# Minibinder swaps against a Flavobacterium plasmid stabilization protein

The target is a plasmid stabilization protein from Flavobacterium.

Target sequence: MAARRIVWTVSAKLQLKAIFEYFNFRNKSKSYSLKLNRLIQTELKIVLQQPNIGKKTNSINVRGLLIENYYIFYEINETHIIILSVWDTRQDPKRLDF

Starting binder sequence: QEEEEEEVIKLTKKDLIKLADPKNYEPLEELEDDAVYEVYYEIDDDDKEPSLNIDIDGDGIIDAPFSLFVPKEKLEKLL

Co-folded model of the target and the binder:
């Protein structure tokens, strides 16, 4: 029984970290970042068991999973779930300037 | 502002491994054995398995790959 492992690309890490930083600044608190991260990690545990729950994309073996206002795009192979990017599904109210 | 402060605890790699199953979170294996990490969490009355969120770089921002779900009673023993 081979369990997959989750790996995050540099791009996906940076995208999500920018989102966390935005909410930390906007809300003066880490609370929403913690909530959002918990939601993401809860869904990724499900993806490990059921990799095909995300919506199909134009790329084979790449799926999009909607969490809050964000799509998490991930690639599935036999050994890993690779988190490729985190995408805002709506007009971003404000992007943090890094 | 009556915002509840999120809670933070300092944990080592060994502490995190004791709390979690590292097979599901490969990035824990990449942590430095000698390092102490800031770990952020909130304890929710409805949740028996809070998530621990780790700031790997020390920049005050949690990193998504570095989070664990742990039994509330295990976490409370460390507090």
């Amino acid at each position: 029984m081979a369990a997959r492992r989750i790996v995050w690309t540099v791009s996906a890490k940076l995208q999500l970290k920018a989102i966390f930083e935005y909410f930390n600044f906007r809300n003066k608190s880490k609370s929403y970042s913690l909530k959002l991260n918990r939601l993401i990690q809860t869904e990724l545990k499900i993806v490990l068991q059921q990799p095909n729950i995300g919506k199909k994309t134009n790329s084979i073996n790449v799926r999009g999973l909607l969490i809050e206002n964000y799509y998490i795009f991930y690639e599935i192979n036999e050994t890993h779930i690779i988190i490729l990017s985190v995408w805002d599904t709506r007009q971003d109210p404000k992007r943090l300037d890094f | 502002q009556e915002e509840e402060e999120e809670e933070v605890i300092k944990l080592t790699k060994k502490d995190l491994i004791k709390l979690a199953d590292p097979k599901n979170y490969e990035p824990l294996e990449e942590l430095e054995d000698d390092a102490v990490y800031e770990v952020y969490y909130e304890i929710d009355d409805d949740d028996k398995e809070p998530s621990l969120n780790i700031d790997i770089d020390g920049d005050g921002i949690i990193d998504a790959p570095f989070s664990l779900f742990v039994p509330k009673e295990k976490l409370e023993k460390l507090l």

All structures and effects on binding described here come from computational prediction, not from laboratory measurement.

## Design 1: I61M

The predicted effect of I61M on binding is detrimental. In the starting design, binder loop residue I61 rests against target K17 and E21; with methionine, the binder has no reliable placement. The stiffer, branched isoleucine may fit better along those long side chains, and it stays.

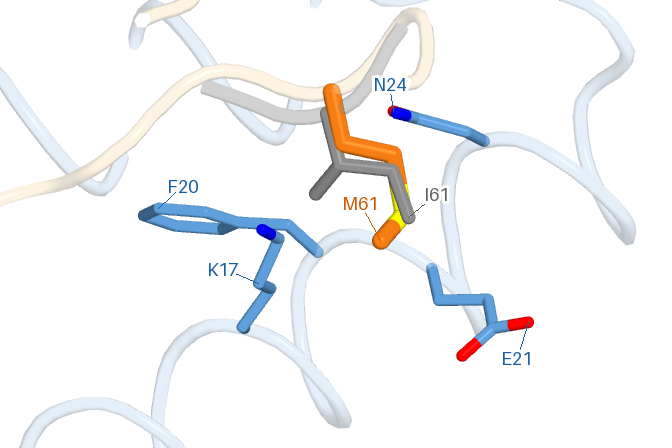
I61M near target K17, F20, E21 and N24, with the old side chain gray, the new one orange and target residues blue. Throughout, dashed lines are the polar contacts of just the one model drawn; the discussion ignores those that don't recur across predictions.

## Design 2: E6L/E49Q/G60V/A64I

What E6L/E49Q/G60V/A64I does is sharply reduce predicted binding. Beforehand, binder E6 lies against target K30 and L34, E49 grazes K45, G60 hydrogen-bonds through its backbone to K30, and A64 nestles among W8, L16 and F20. The variant cannot be placed with confidence. Crowding at binder position 60 or 64 is plausible, but no swap can be singled out.

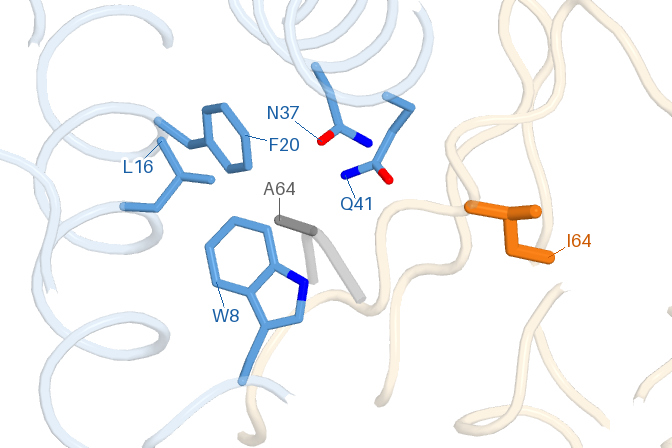
A64I, overlaid on the earlier pose, with target W8, L16, F20, N37 and Q41.

## Design 3: K23L

The K23L swap is about neutral for predicted affinity. Lysine and leucine at this binder loop position both only brush target R5, so there seems little to gain or lose. The starting design remains the best so far.

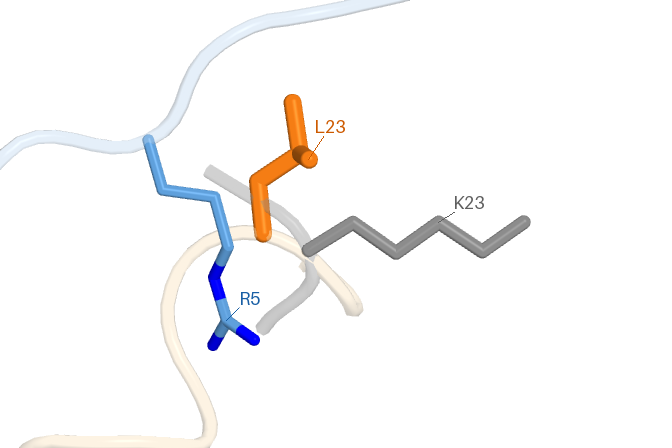
K23L beside target R5.

## Design 4: N53D

Modelling estimates that N53D diminishes binding. Binder loop residue N53 leans on target L34 and hydrogen-bonds to N37, whereas the variant's position is uncertain. Aspartate is similar in shape but charged, and its side chain cannot donate a hydrogen bond, which may suit this spot poorly.

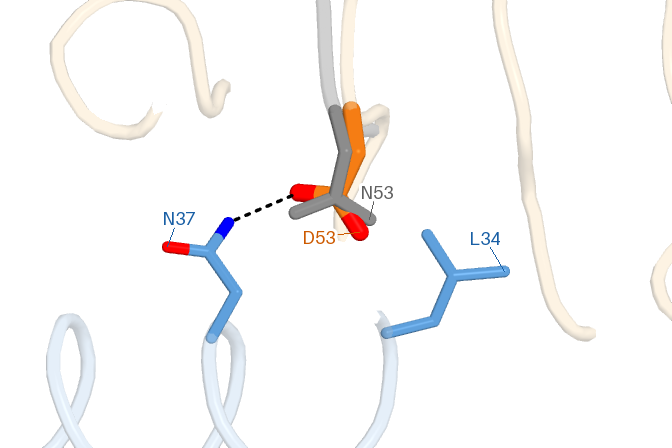
N53D with target L34 and N37.

## Design 5: D57Y/I61V/I62T/F69V

For this binder, D57Y/I61V/I62T/F69V is predicted to hinder binding greatly. The swaps remove the charge that pairs binder D57 with target K17. They also shrink I61, I62 and F69, which cover target residues including E21, F20 and Q41, respectively. No dependable complex emerges, and the individual costs cannot be separated.

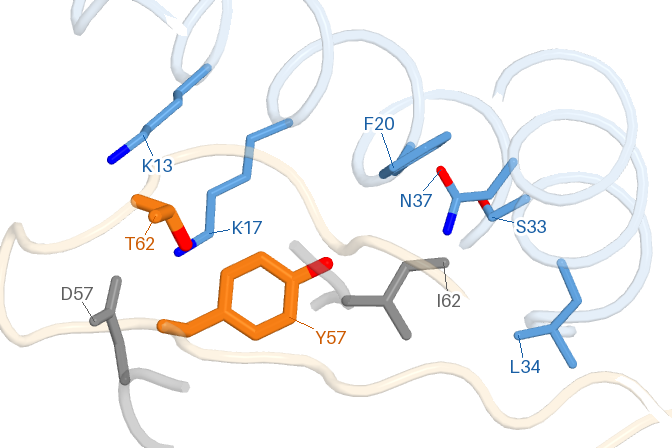
I62T and D57Y, overlaid on the earlier pose, near target K13, K17, F20, L34 and N37.

## Design 6: I62V

The verdict on I62V is that it strongly destabilizes the modelled complex. Binder I62 reaches from its loop to target F20, L34 and N37. Valine is only one carbon smaller, yet the binder loses its clear placement, suggesting that this largely hydrophobic patch needs filling completely.

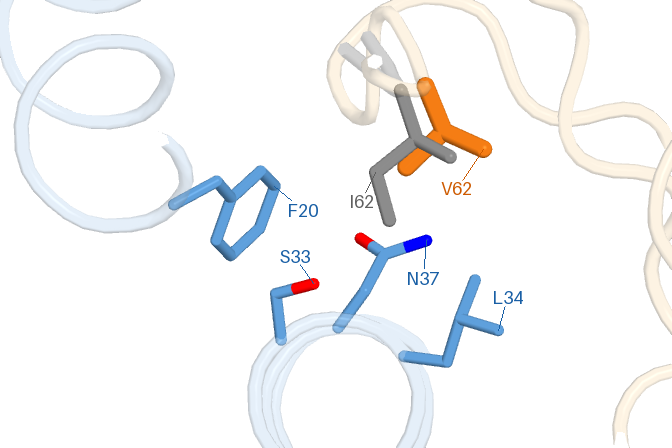
I62V among target F20, S33, L34 and N37.

## Design 7: G60L

The computed effect of G60L on binding is severely detrimental. The backbone of binder G60 hydrogen-bonds to target K30, and leucine leaves the complex unresolved. Glycine allows backbone angles that other residues resist, so the loop may need it to turn. The starting design still stands.

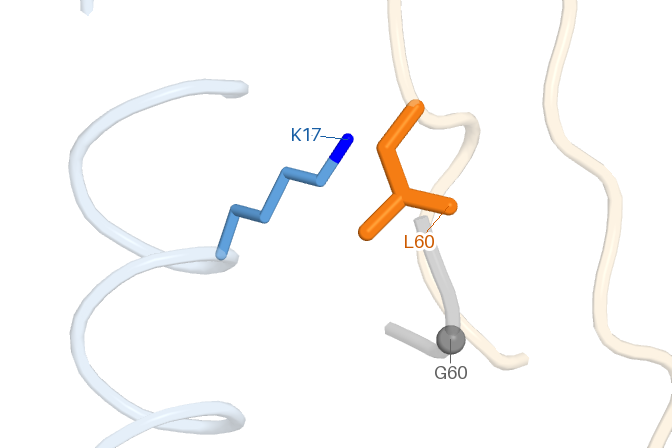
G60L, overlaid on the earlier pose, with target K17.

## Design 8: E26H

What E26H does is greatly boost predicted binding. Glutamate in this binder loop simply lies against target R5, while histidine keeps that contact and adds a hydrogen bond. Elsewhere, the backbone of binder E49 gains a hydrogen bond to target R38. A neutral histidine ring may meet the arginine with better geometry, despite glutamate's complementary charge. E26H is carried forward.

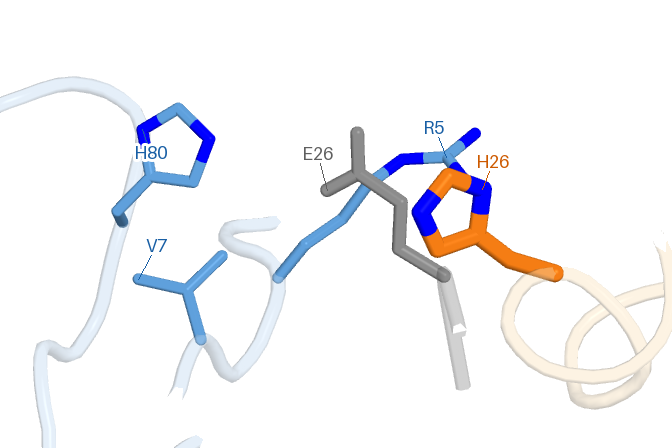
E26H with target R5, V7 and H80.

## Design 9: I62P

The I62P swap greatly reduces expected affinity relative to the E26H design. Proline probably cannot match isoleucine's reach to target F20, L34 and N37, and it may bend the binder loop as well. As with valine, no convincing bound arrangement appears.

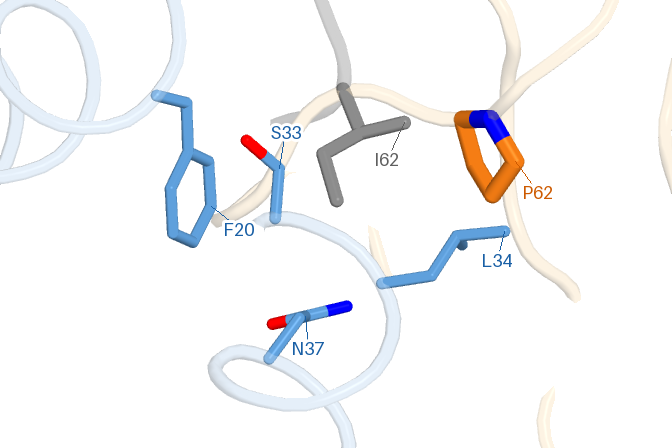
I62P among target F20, S33, L34 and N37.

## Design 10: P65A

Modelling estimates that P65A leaves binding about unchanged. Alanine in this binder loop touches target W8 and K13 just as proline does, so the ring seems dispensable. Binder E49, G60 and D63 lose their polar links to target R38, K30 and K17, respectively, at no evident cost. The E26H design remains the best so far.

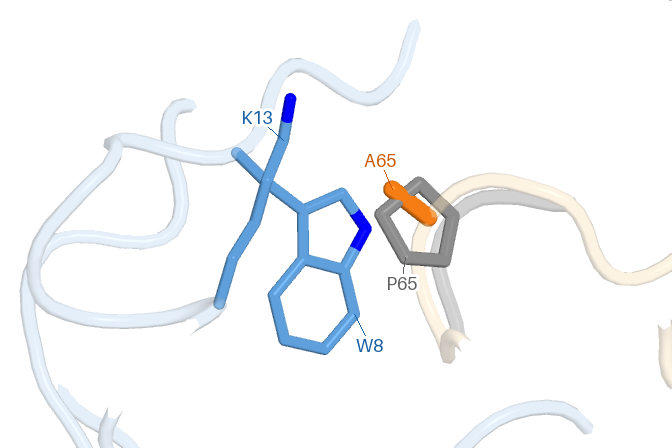
P65A beside target W8 and K13.

## Design 11: P65L

For this binder, P65L is expected to hinder binding severely. Leucine keeps the contact with target W8 but gives up K13. Binder H26 also stops resting on target R5 and D63 loses its salt bridge to K17, although Y40 gains contact with L34. Since alanine is tolerated, leucine's bulk is the likely problem.

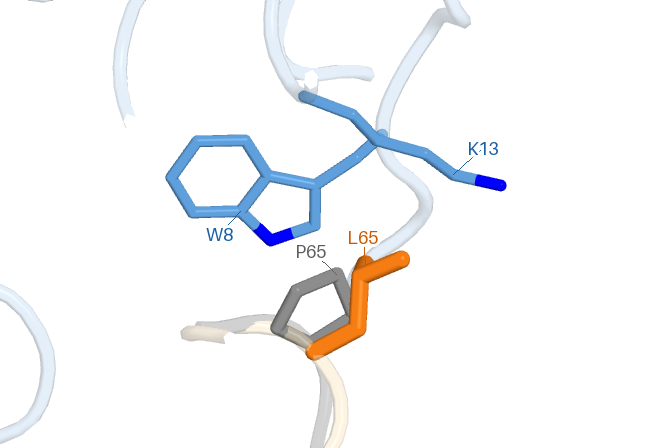
P65L beside target W8 and K13.

## Design 12: A35K/E42K/A64P/P65A

The verdict on A35K/E42K/A64P/P65A is that it stabilizes the predicted complex. Binder P64 keeps alanine's contacts with target W8 and L16 and its backbone hydrogen bond to Q41, while adding K13 and F20. Binder A65 touches only W8, and D63 moves its salt bridge from target K17 to K13. On the binder's second strand, K42 meets target L34 as glutamate did, now joined by Y40. Binder position 35 has no lasting contact either way.

Fuller packing by P64 is a plausible explanation, but that swap is not tested alone. All four enter the best design so far, alongside E26H.

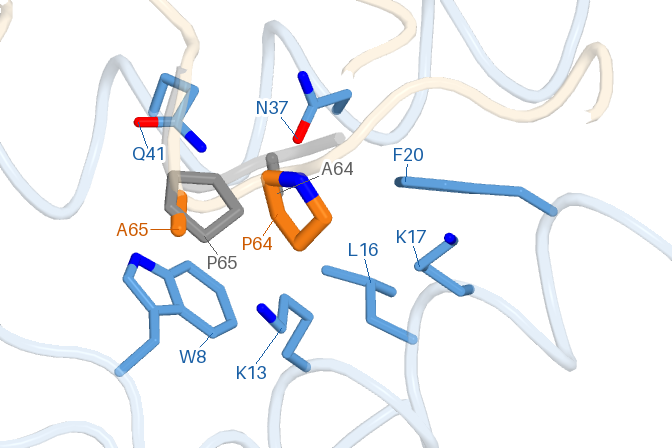
A64P and P65A near target W8, K13, L16, F20 and Q41.

## Design 13: N53L

The modelled effect of N53L on binding is detrimental. Leucine spreads over target L34, N37 and R38 but cannot make asparagine's hydrogen bond to N37. Binder D47 and E49 also lose their polar links to target R38. New hydrogen bonds from binder Y40, S51 and S67 apparently do not compensate, and N53 stays.

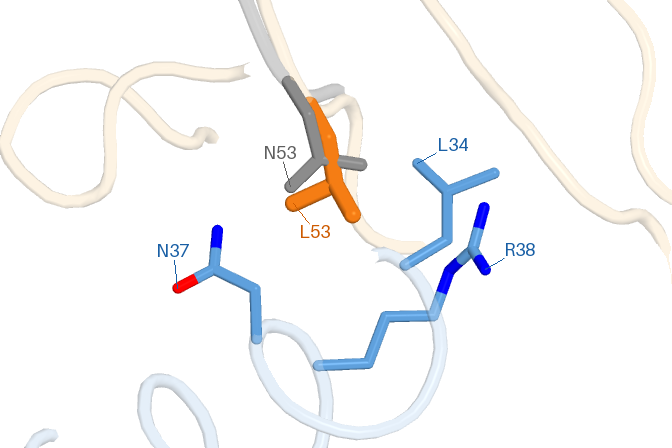
N53L with target L34, N37 and R38.

## Design 14: D63Q

What D63Q does is steeply reduce computed binding. Binder D63 forms a salt bridge with target K13, whereas uncharged glutamine settles against K17, and binder P64 loses touch with K13 too. The negative charge probably anchors this loop beside the target's lysines, and D63 is retained.

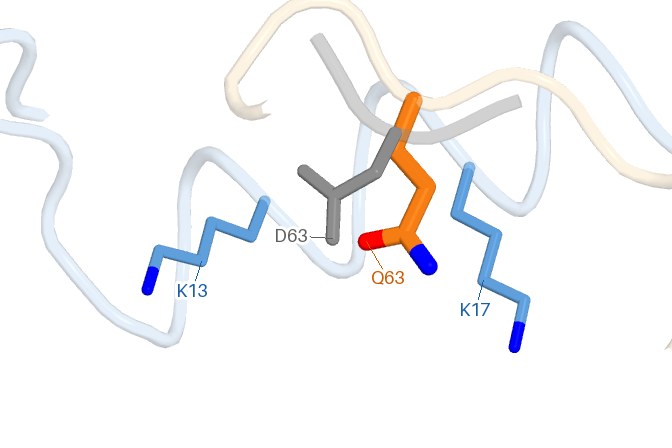
D63Q with target K13 and K17.

## Design 15: S51L

The S51L swap enhances predicted affinity for the target. Serine in this binder loop hardly reaches target R38, but leucine lies across N37, R38 and Q41 on a target helix. Covering their side-chain carbons seems to outweigh losing the backbone hydrogen bond from binder E49 to R38 and the contact between binder I61 and target F20. S51L joins the best design so far.

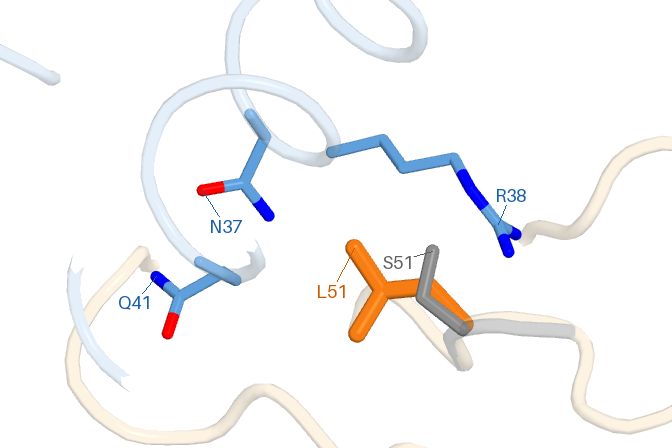
S51L with target N37, R38 and Q41.

## Design 16: Y25V/K42E/L51Y/P64M

Modelling estimates that Y25V/K42E/L51Y/P64M greatly diminishes binding. Before the swaps, binder Y25 rests on target R5, K42 hydrogen-bonds to S31, L51 covers N37, R38 and Q41, and P64 fills the patch around W8, L16 and F20. Afterwards there is no trustworthy placement, so the contacts cannot show which swap matters most.

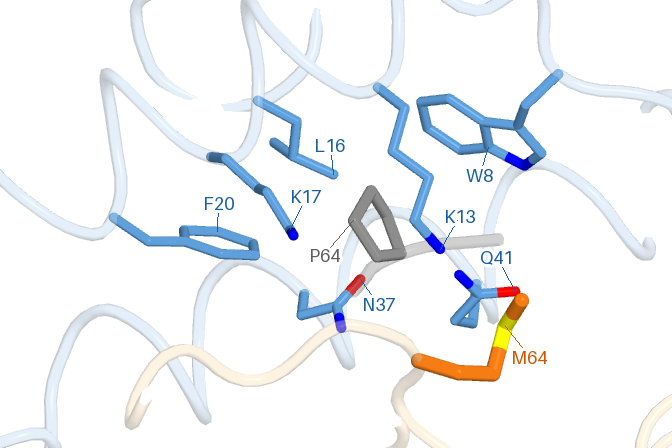
P64M near target W8, K13, L16, F20 and Q41.

## Design 17: N53Q

For this binder, N53Q is predicted to be roughly binding-neutral. Glutamine preserves the hydrogen bond to target N37 and adds another to the backbone of L34. Other contacts trade off: binder E6 replaces D47 as the salt-bridge partner of target R38, and binder K42 loses its contact with L34. Taken with the aspartate and leucine results, this suggests the amide matters more than its reach. The swap is not carried forward.

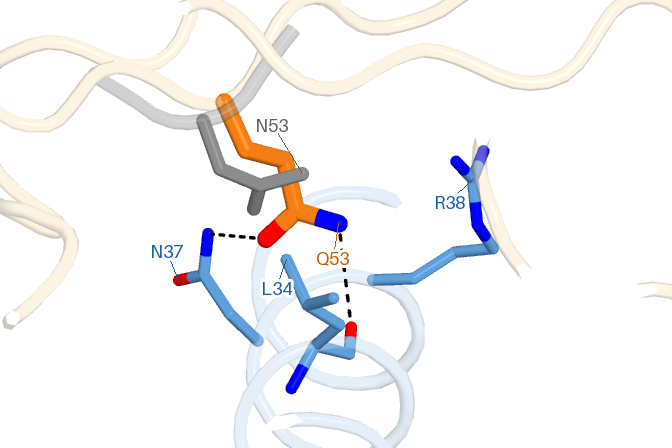
N53Q with target L34, N37 and R38.

## The final design and what the target favors

The best design overall is design 15, which carries E26H/A35K/E42K/S51L/A64P/P65A. It is predicted to bind far better than the start, with a confidently modelled interface.

Final binder sequence: QEEEEEEVIKLTKKDLIKLADPKNYHPLEELEDDKVYEVYYKIDDDDKEPLLNIDIDGDGIIDPAFSLFVPKEKLEKLL

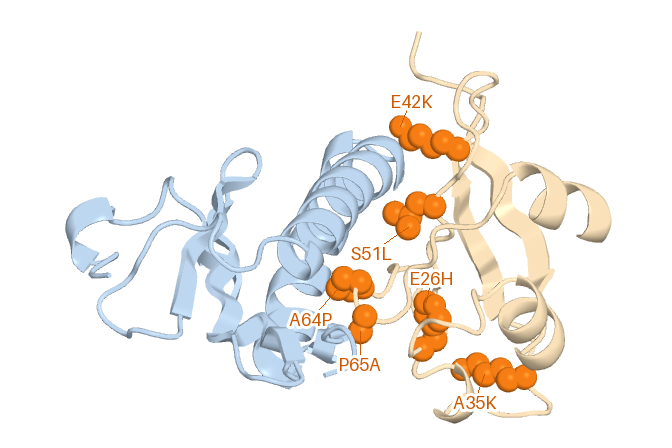
The final complex, with the target pale blue, the binder pale orange and side chains that differ from the start as orange spheres.

The predictions favor binder loops that fit closely against the target's helices. At the center, they favor isoleucine at binder position 62 against target F20 and L34, isoleucine at 61 and glycine at 60. Compact proline or alanine suits positions 64 and 65 beside target W8, and leucine at 51 extends the packing over target N37, R38 and Q41.

Around this center, they favor aspartate at binder position 63 for target K13, an amide at 53 for N37, and histidine over glutamate at 26 near R5, although that last contact does not persist in the final model. Binder D57 and D59 pair with target K17, K42 bonds to S31, and F69 covers Q41, T42 and K45, but none is tested alone. The predictions argue against shortening I62 or making it proline, methionine at 61, bulk at 60 or 65, removing the charge at 63, and losing the amide at 53.